The target is Filamin-A: GAMPDGGAHKVRAGGPGLERAEAGVPAEFSIWTREAGAGGLAIAVEGPSKAEISFEDRKDGSCGVAYVVQEPGDYEVSVKFNEEHIPDSPFVVPVASPS

The starting antibody Fv, with heavy (HC) and light (LC) chains each numbered sequentially: VH: QVQLPESGPRLVKPSETLSLTCSVSGESISSFNAHWTWIRQHPGKGLEWIGNIRHTGRTNYSPSLKTRLTISIDTSKNQFYLRLNSATAADTAVYYCARAEQVLLGFVYQHDVMDVWGQGTTVTVSS VL: DIVMTQSPLSLPVTPGEPASISCRSSQSLRFSNGNNYADWYLQKPGQSPQLLIYLASNRFSGVPDRFSGSGSGTYFTLKISRVEAEDVGVYYCMQDLQTPPTFGQGTKVEIK

Predicted starting complex, target first:
């Protein structure tokens, strides 16, 4: 259906941290906001344990995200722009036991 | 303006299933940042978190109750539910539903606060 | 589970006096982001709990500034600078660092 004019439908995220991760190991993904205009990004990682999250503003207009969780299990990674989920968010991420 | 009335039988017999409904009004239960939560308060004791559910159907349960507990959601009715099997006298309590709303910390939502509570419903487990 | 232990469990007060309630956790509530995951709730007589303080020291919207929270690690304090009659009720601290979130036993504040 039609998207609100908040720009979320124009934001994309991708990378291995949105597909799978390993407990105790940084999981990484990127966010591209170039076509969405001005607005606020927000990220959540929810699951059996709290996530340590770091954010890198890259010079090319993309954003790097890395997160670490300590417990295995299923997590949801949410990426929102102006309080709306971007396409495919929330991402369901299985987190494996450390190897 | 958001209200969360709880409903269900006030008396439950031992070994039967305790079943409650939380009816959400003033907001869609499909709110993206809300964790729809059950909490109980035992007579003369403090508060105990039971579990929550998101609009996607994903749940988190208290480990002590997990084997007997089901929380479910019906977005078309704007309701979520508590089922606790094999009730005992220890399940006698006032049951609350609550909305846990995420708080933004910089660019990250890492904390929920239970900012809206229902009025509570007393359930007694007794012969 | 993280155990939250409140002190005192009963606190008779005279309106206009300060009040202080402490809460100790069995493990540190400080996460790597620097936040302390301790919240405070008040349950007034005949009412549902209401949020007062989140993340140790942040007042929730609409909460009077006579309420303040402080502490880190394993020790947290809620202070009321000048108690008013409507402040009576049971105060609970809660941790939300680990599942399950857990509450202290409650501190009953009442007019003496």

Every structure and outcome here is a computed prediction, with no laboratory measurement behind it.

The first step combines HC F32L and HC L104T, and the variant is predicted to bind less avidly than the starting design, the initial reference. HC L32 still rests on target H85 and adds a backbone hydrogen bond to target K80. However, the smaller, polar HC T104 only grazes target A42, which leucine covered, and hydrogen bonds to target E46, K50 and A51 disappear.

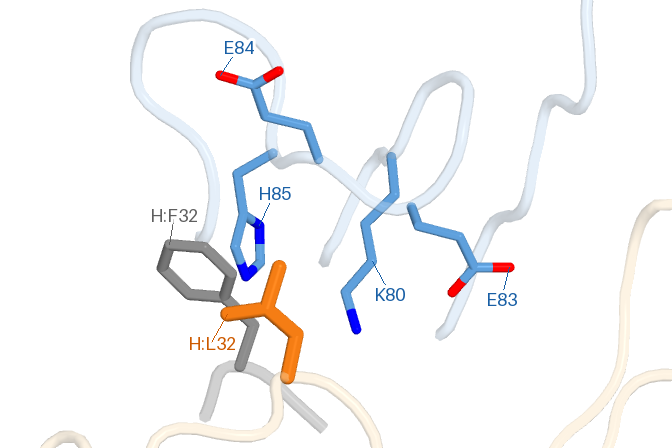
HC F32L near target K80 and H85, with the old side chain gray, the new one orange and target residues blue. These views use one predicted model apiece and draw its polar contacts as dashes; only those that persist from model to model count as bonds in the text.

With HC V108P and LC L97V, the prediction is for far worse binding. The original residues lie against target I53 and K50, respectively, but the variant has no reliable placement. Proline may distort CDR-H3 right between HC F107 and Y109, whose backbones hydrogen-bond to target I43.

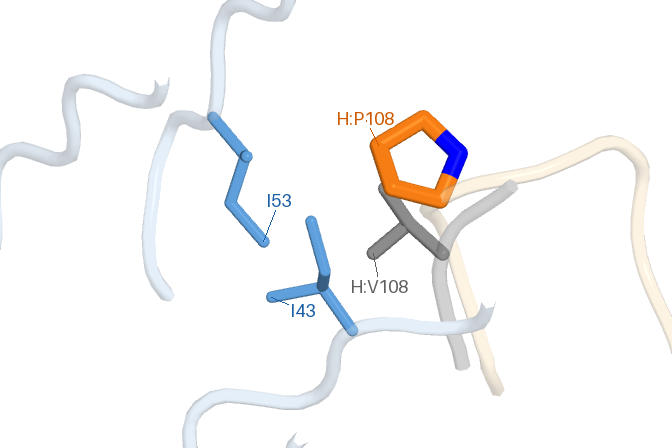
HC V108P with target I43 and I53.

For HC F107V with LC T99L, predicted binding moves upward. HC V107 keeps both the backbone bond to target I43 and the contact with target F55, so a ring appears unnecessary here. Neither residue at LC 99 makes steady contact, and the contacts leave the gain unexplained. This variant becomes the reference.

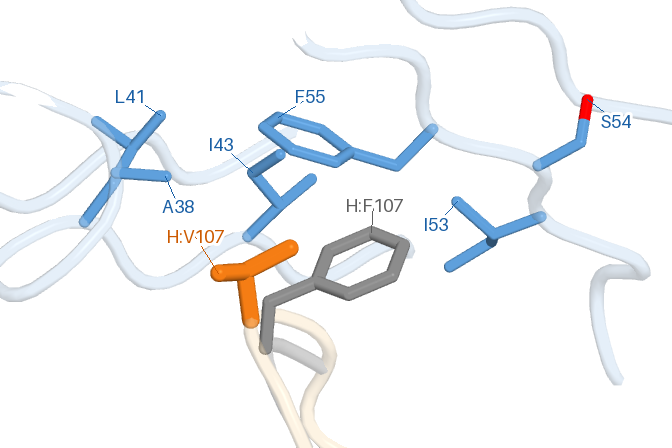
HC F107V beside target L41, I43 and F55.

Once HC R54K, HC E101L and HC V108I are added, binding is expected to increase, and all three are carried forward. HC K54 keeps arginine's salt bridge to target E46 but not the one to E76. HC I108 offers target I53 a larger nonpolar side chain, and HC V107 now reaches target L41. HC 101 makes no steady contact, though removing its charge may suit this acidic patch. No mutation can be credited alone.

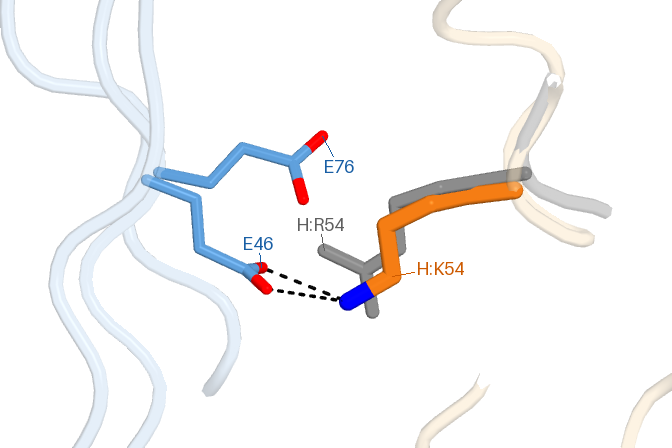
HC R54K with target E46 and E76.

HC I108Y with LC F31V is likely a major setback, leaving no dependable model of the complex. Tyrosine puts a bulky, polar-tipped ring where isoleucine met target I53, while valine is probably too short to span target K50, A51 and E52 as LC F31 does.

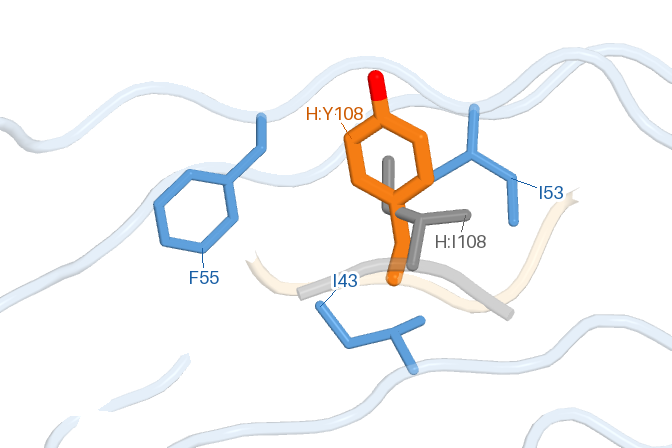
HC I108Y with target I43, I53 and F55.

As a result of HC N33A and HC Q102T, much predicted affinity is lost. Alanine cannot replace the hydrogen bond from HC N33 to target K80. Threonine, shorter than glutamine, scarcely reaches target E46 and forfeits that hydrogen bond too.

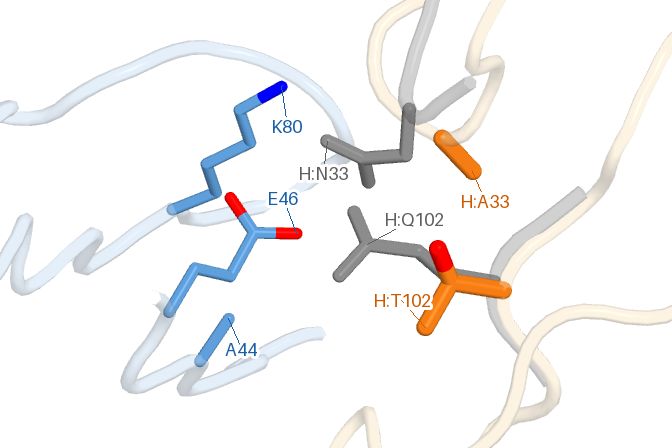
HC Q102T and HC N33A with target A44, E46 and K80.

The variant carrying HC K54Y, HC I108F and LC S32N is expected to bind less avidly than the reference. HC F108 spreads from target I53 onto I43, S54 and F55, and LC N32 preserves the hydrogen bond to target E52. But HC Y54 merely leans on target E46 and E76, and the added contact may not repay the lost salt bridge.

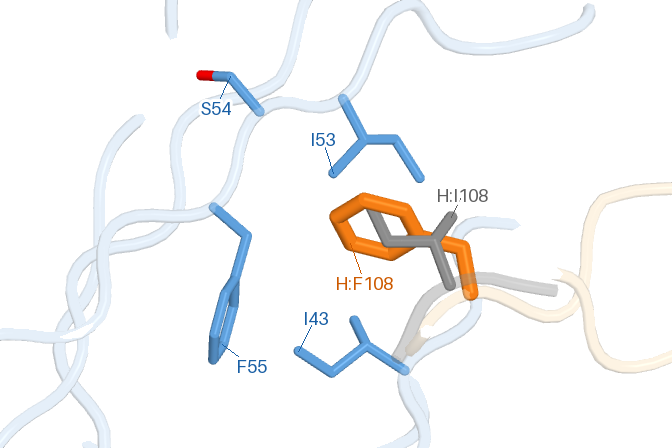
HC I108F with target I43, I53, S54 and F55.

According to the prediction, LC S32H with LC D96Y binds worse. Histidine touches target E52 without serine's hydrogen bond, and tyrosine gives up the backbone bond from LC 96 to target K50. Both rings may be too bulky to preserve these polar pairings.

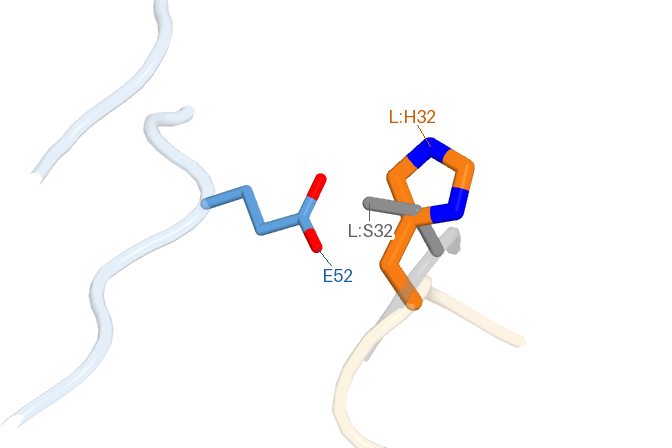
LC S32H beside target E52.

The next step brings HC N33P, HC L104F and HC I108A, and predicted binding falls steeply. Proline loses the hydrogen bond to target K80. HC F104 still meets target A42, but HC Y109 no longer does, perhaps crowded out. Alanine at HC 108 retains contact with target I53, with much less surface to bury.

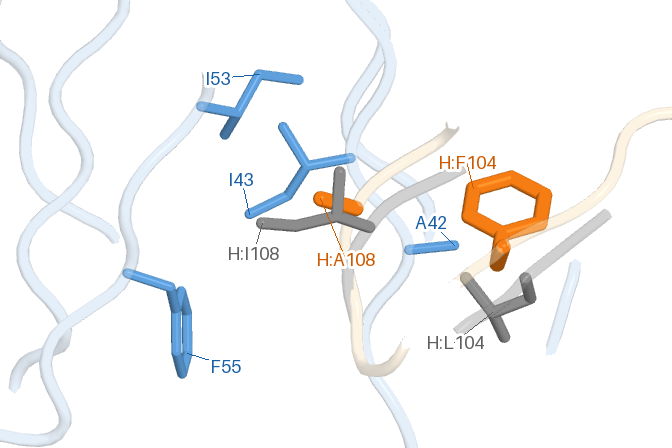
HC I108A and HC L104F with target A42, I43 and I53.

With HC F32L, HC R58G and LC F31W in place, binding is expected to decrease. HC L32 gains contact with target K80, E84 and H85, but glycine abandons target E76. LC W31 misses target A51, and LC D96 loses its bond to target K50, suggesting that the larger ring unsettles this target loop.

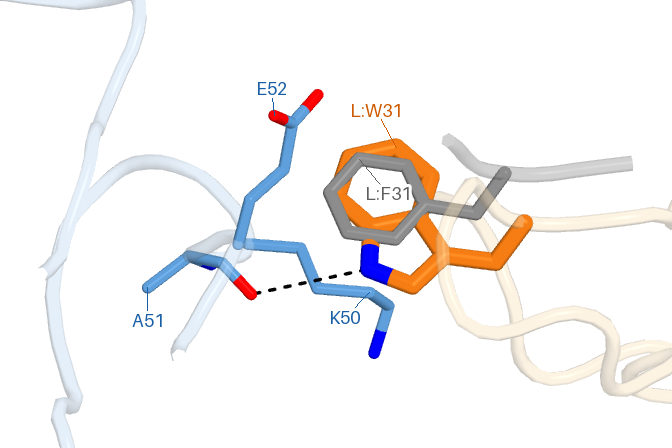
LC F31W with target K50, A51 and E52.

HC L104V with HC V107L is likely a severe setback, and no trustworthy bound structure emerges. One side chain shortens over target A42 while the other lengthens beside target L41 and F55. Both remain nonpolar, so shape probably matters, though position 107 earlier accommodated phenylalanine and size alone is no explanation.

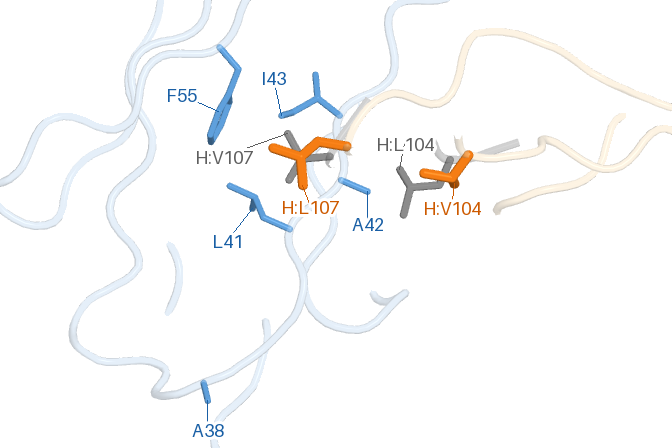
HC V107L and HC L104V with target L41, A42 and F55.

Under HC R58T, HC Q102T and LC F31L, predicted affinity drops sharply. HC T58 hydrogen-bonds to target E76, and LC D96 gains a salt bridge to target K50. These apparently cannot offset HC T102 losing target E46 and LC L31 keeping only target E52 of the ring's three partners.

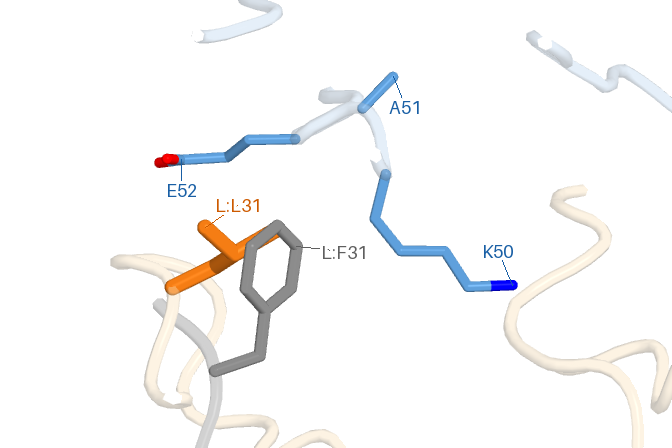
LC F31L with target K50, A51 and E52.

The HC T56I, HC I108T variant is predicted to bind less avidly. HC 56 only brushes target E76 before and after. HC T108 still meets target I53, but brings a hydroxyl to a nonpolar contact, a plausible cost, and HC V107 slips off target L41.

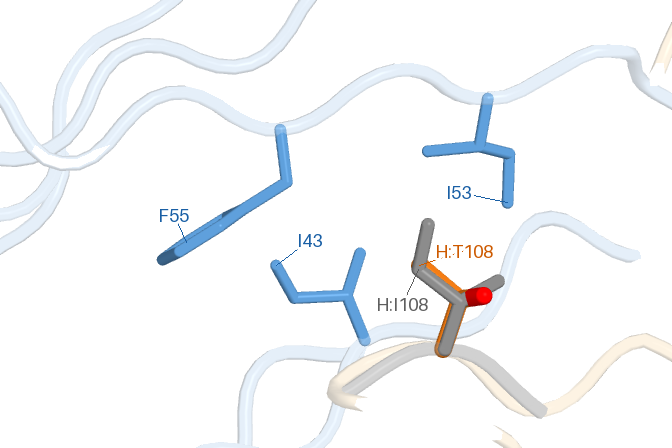
HC I108T with target I43, I53 and F55.

HC Y109F with LC F31M is predicted to bind worse. HC F109 preserves the contacts with target A42 and A44 and the backbone bond to target I43. The visible loss is at LC M31, which misses target A51. A flexible chain may cover this loop less well than phenylalanine, even with LC D96 forming a salt bridge to target K50.

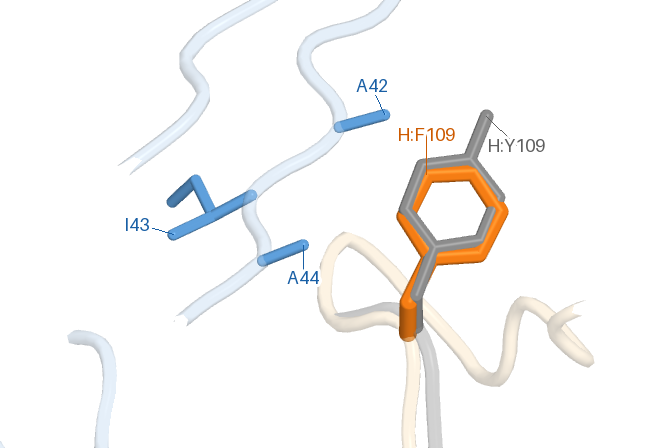
HC Y109F with target A42, I43 and A44.

For HC L104I, LC Y37T and LC D96N, the predicted direction is steeply downward, and the binder cannot be placed with confidence. LC Y37 and D96 both engage target K50, so removing a ring and a negative charge together may leave that lysine unsupported. Isoleucine also alters the shape presented to target A42.

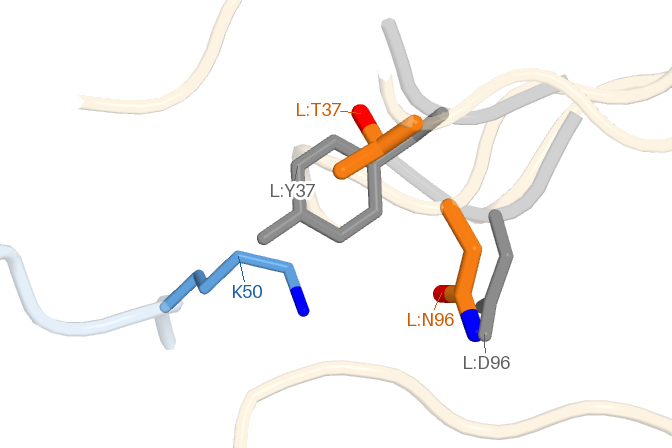
LC D96N and LC Y37T around target K50.

Once HC Q102F and HC H111N are introduced, binding is expected to increase, and both join the reference. Phenylalanine trades glutamine's hydrogen bond to target E46 for packing across target A44 and E46, while HC H35 regains its bond to that glutamate. Reach and coverage may therefore matter more than polarity at HC 102. HC 111 has no steady contact in either form, but an indirect contribution remains possible.

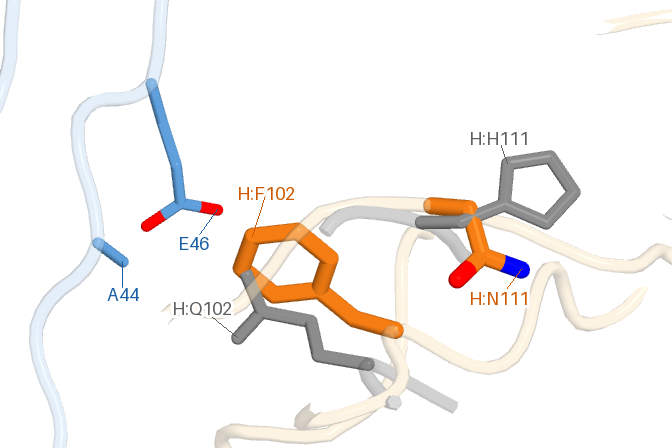
HC Q102F and HC H111N with target A44 and E46.

As a result of HC F102T and LC D96R, a great deal of predicted affinity is lost, with no credible bound arrangement. Threonine removes the ring over target A44 and E46, and arginine places a positive charge near target K50, where repulsion is plausible.

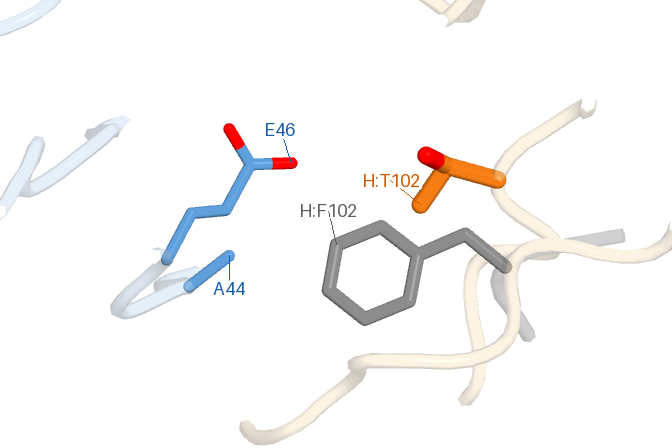
HC F102T with target A44 and E46.

The best design carries HC R54K, E101L, Q102F, F107V, V108I and H111N, plus LC T99L, which now touches target P48. It is predicted to bind far better than the start, through a confidently modelled interface: VH: QVQLPESGPRLVKPSETLSLTCSVSGESISSFNAHWTWIRQHPGKGLEWIGNIKHTGRTNYSPSLKTRLTISIDTSKNQFYLRLNSATAADTAVYYCARALFVLLGVIYQNDVMDVWGQGTTVTVSS VL: DIVMTQSPLSLPVTPGEPASISCRSSQSLRFSNGNNYADWYLQKPGQSPQLLIYLASNRFSGVPDRFSGSGSGTYFTLKISRVEAEDVGVYYCMQDLQLPPTFGQGTKVEIK

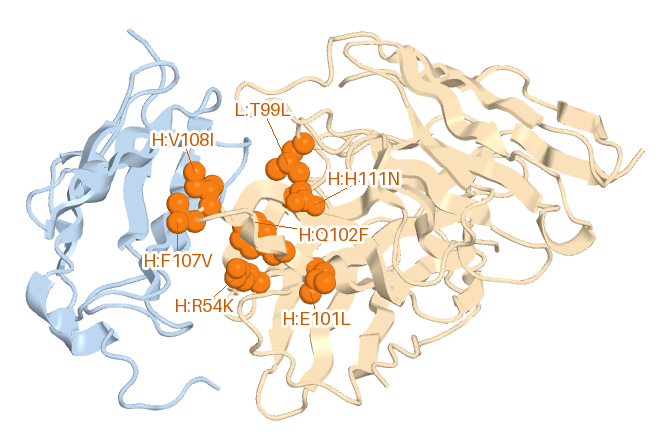
The final complex, with the target pale blue, the binder pale orange and side chains that differ from the start as orange spheres.

The predictions favor a CDR-H3 whose backbone pairs with target I43 through HC 107 and 109, surrounded by well-fitted nonpolar side chains. These are leucine at HC 104 on target A42, valine at HC 107 on target F55, isoleucine at HC 108 on target I53, and rings at HC 102 and 109 over target A44. Target E46 and E76 suit positive or hydrogen-bonding partners, supplied by HC H35, K54, T56 and R58, while HC F32 covers target S78, K80 and H85. Around target K50 to E52, the preference is for the rings of LC F31 and Y37, a small hydrogen-bond donor at LC 32 and aspartate at LC 96.

The predictions disfavor threonine at HC 102, replacements for HC L104, HC N33 or LC F31, and proline, aromatic, very small or polar residues at HC 108. They also discourage bulk or positive charge at LC 96. Because every step combines mutations, each single-position preference remains an inference.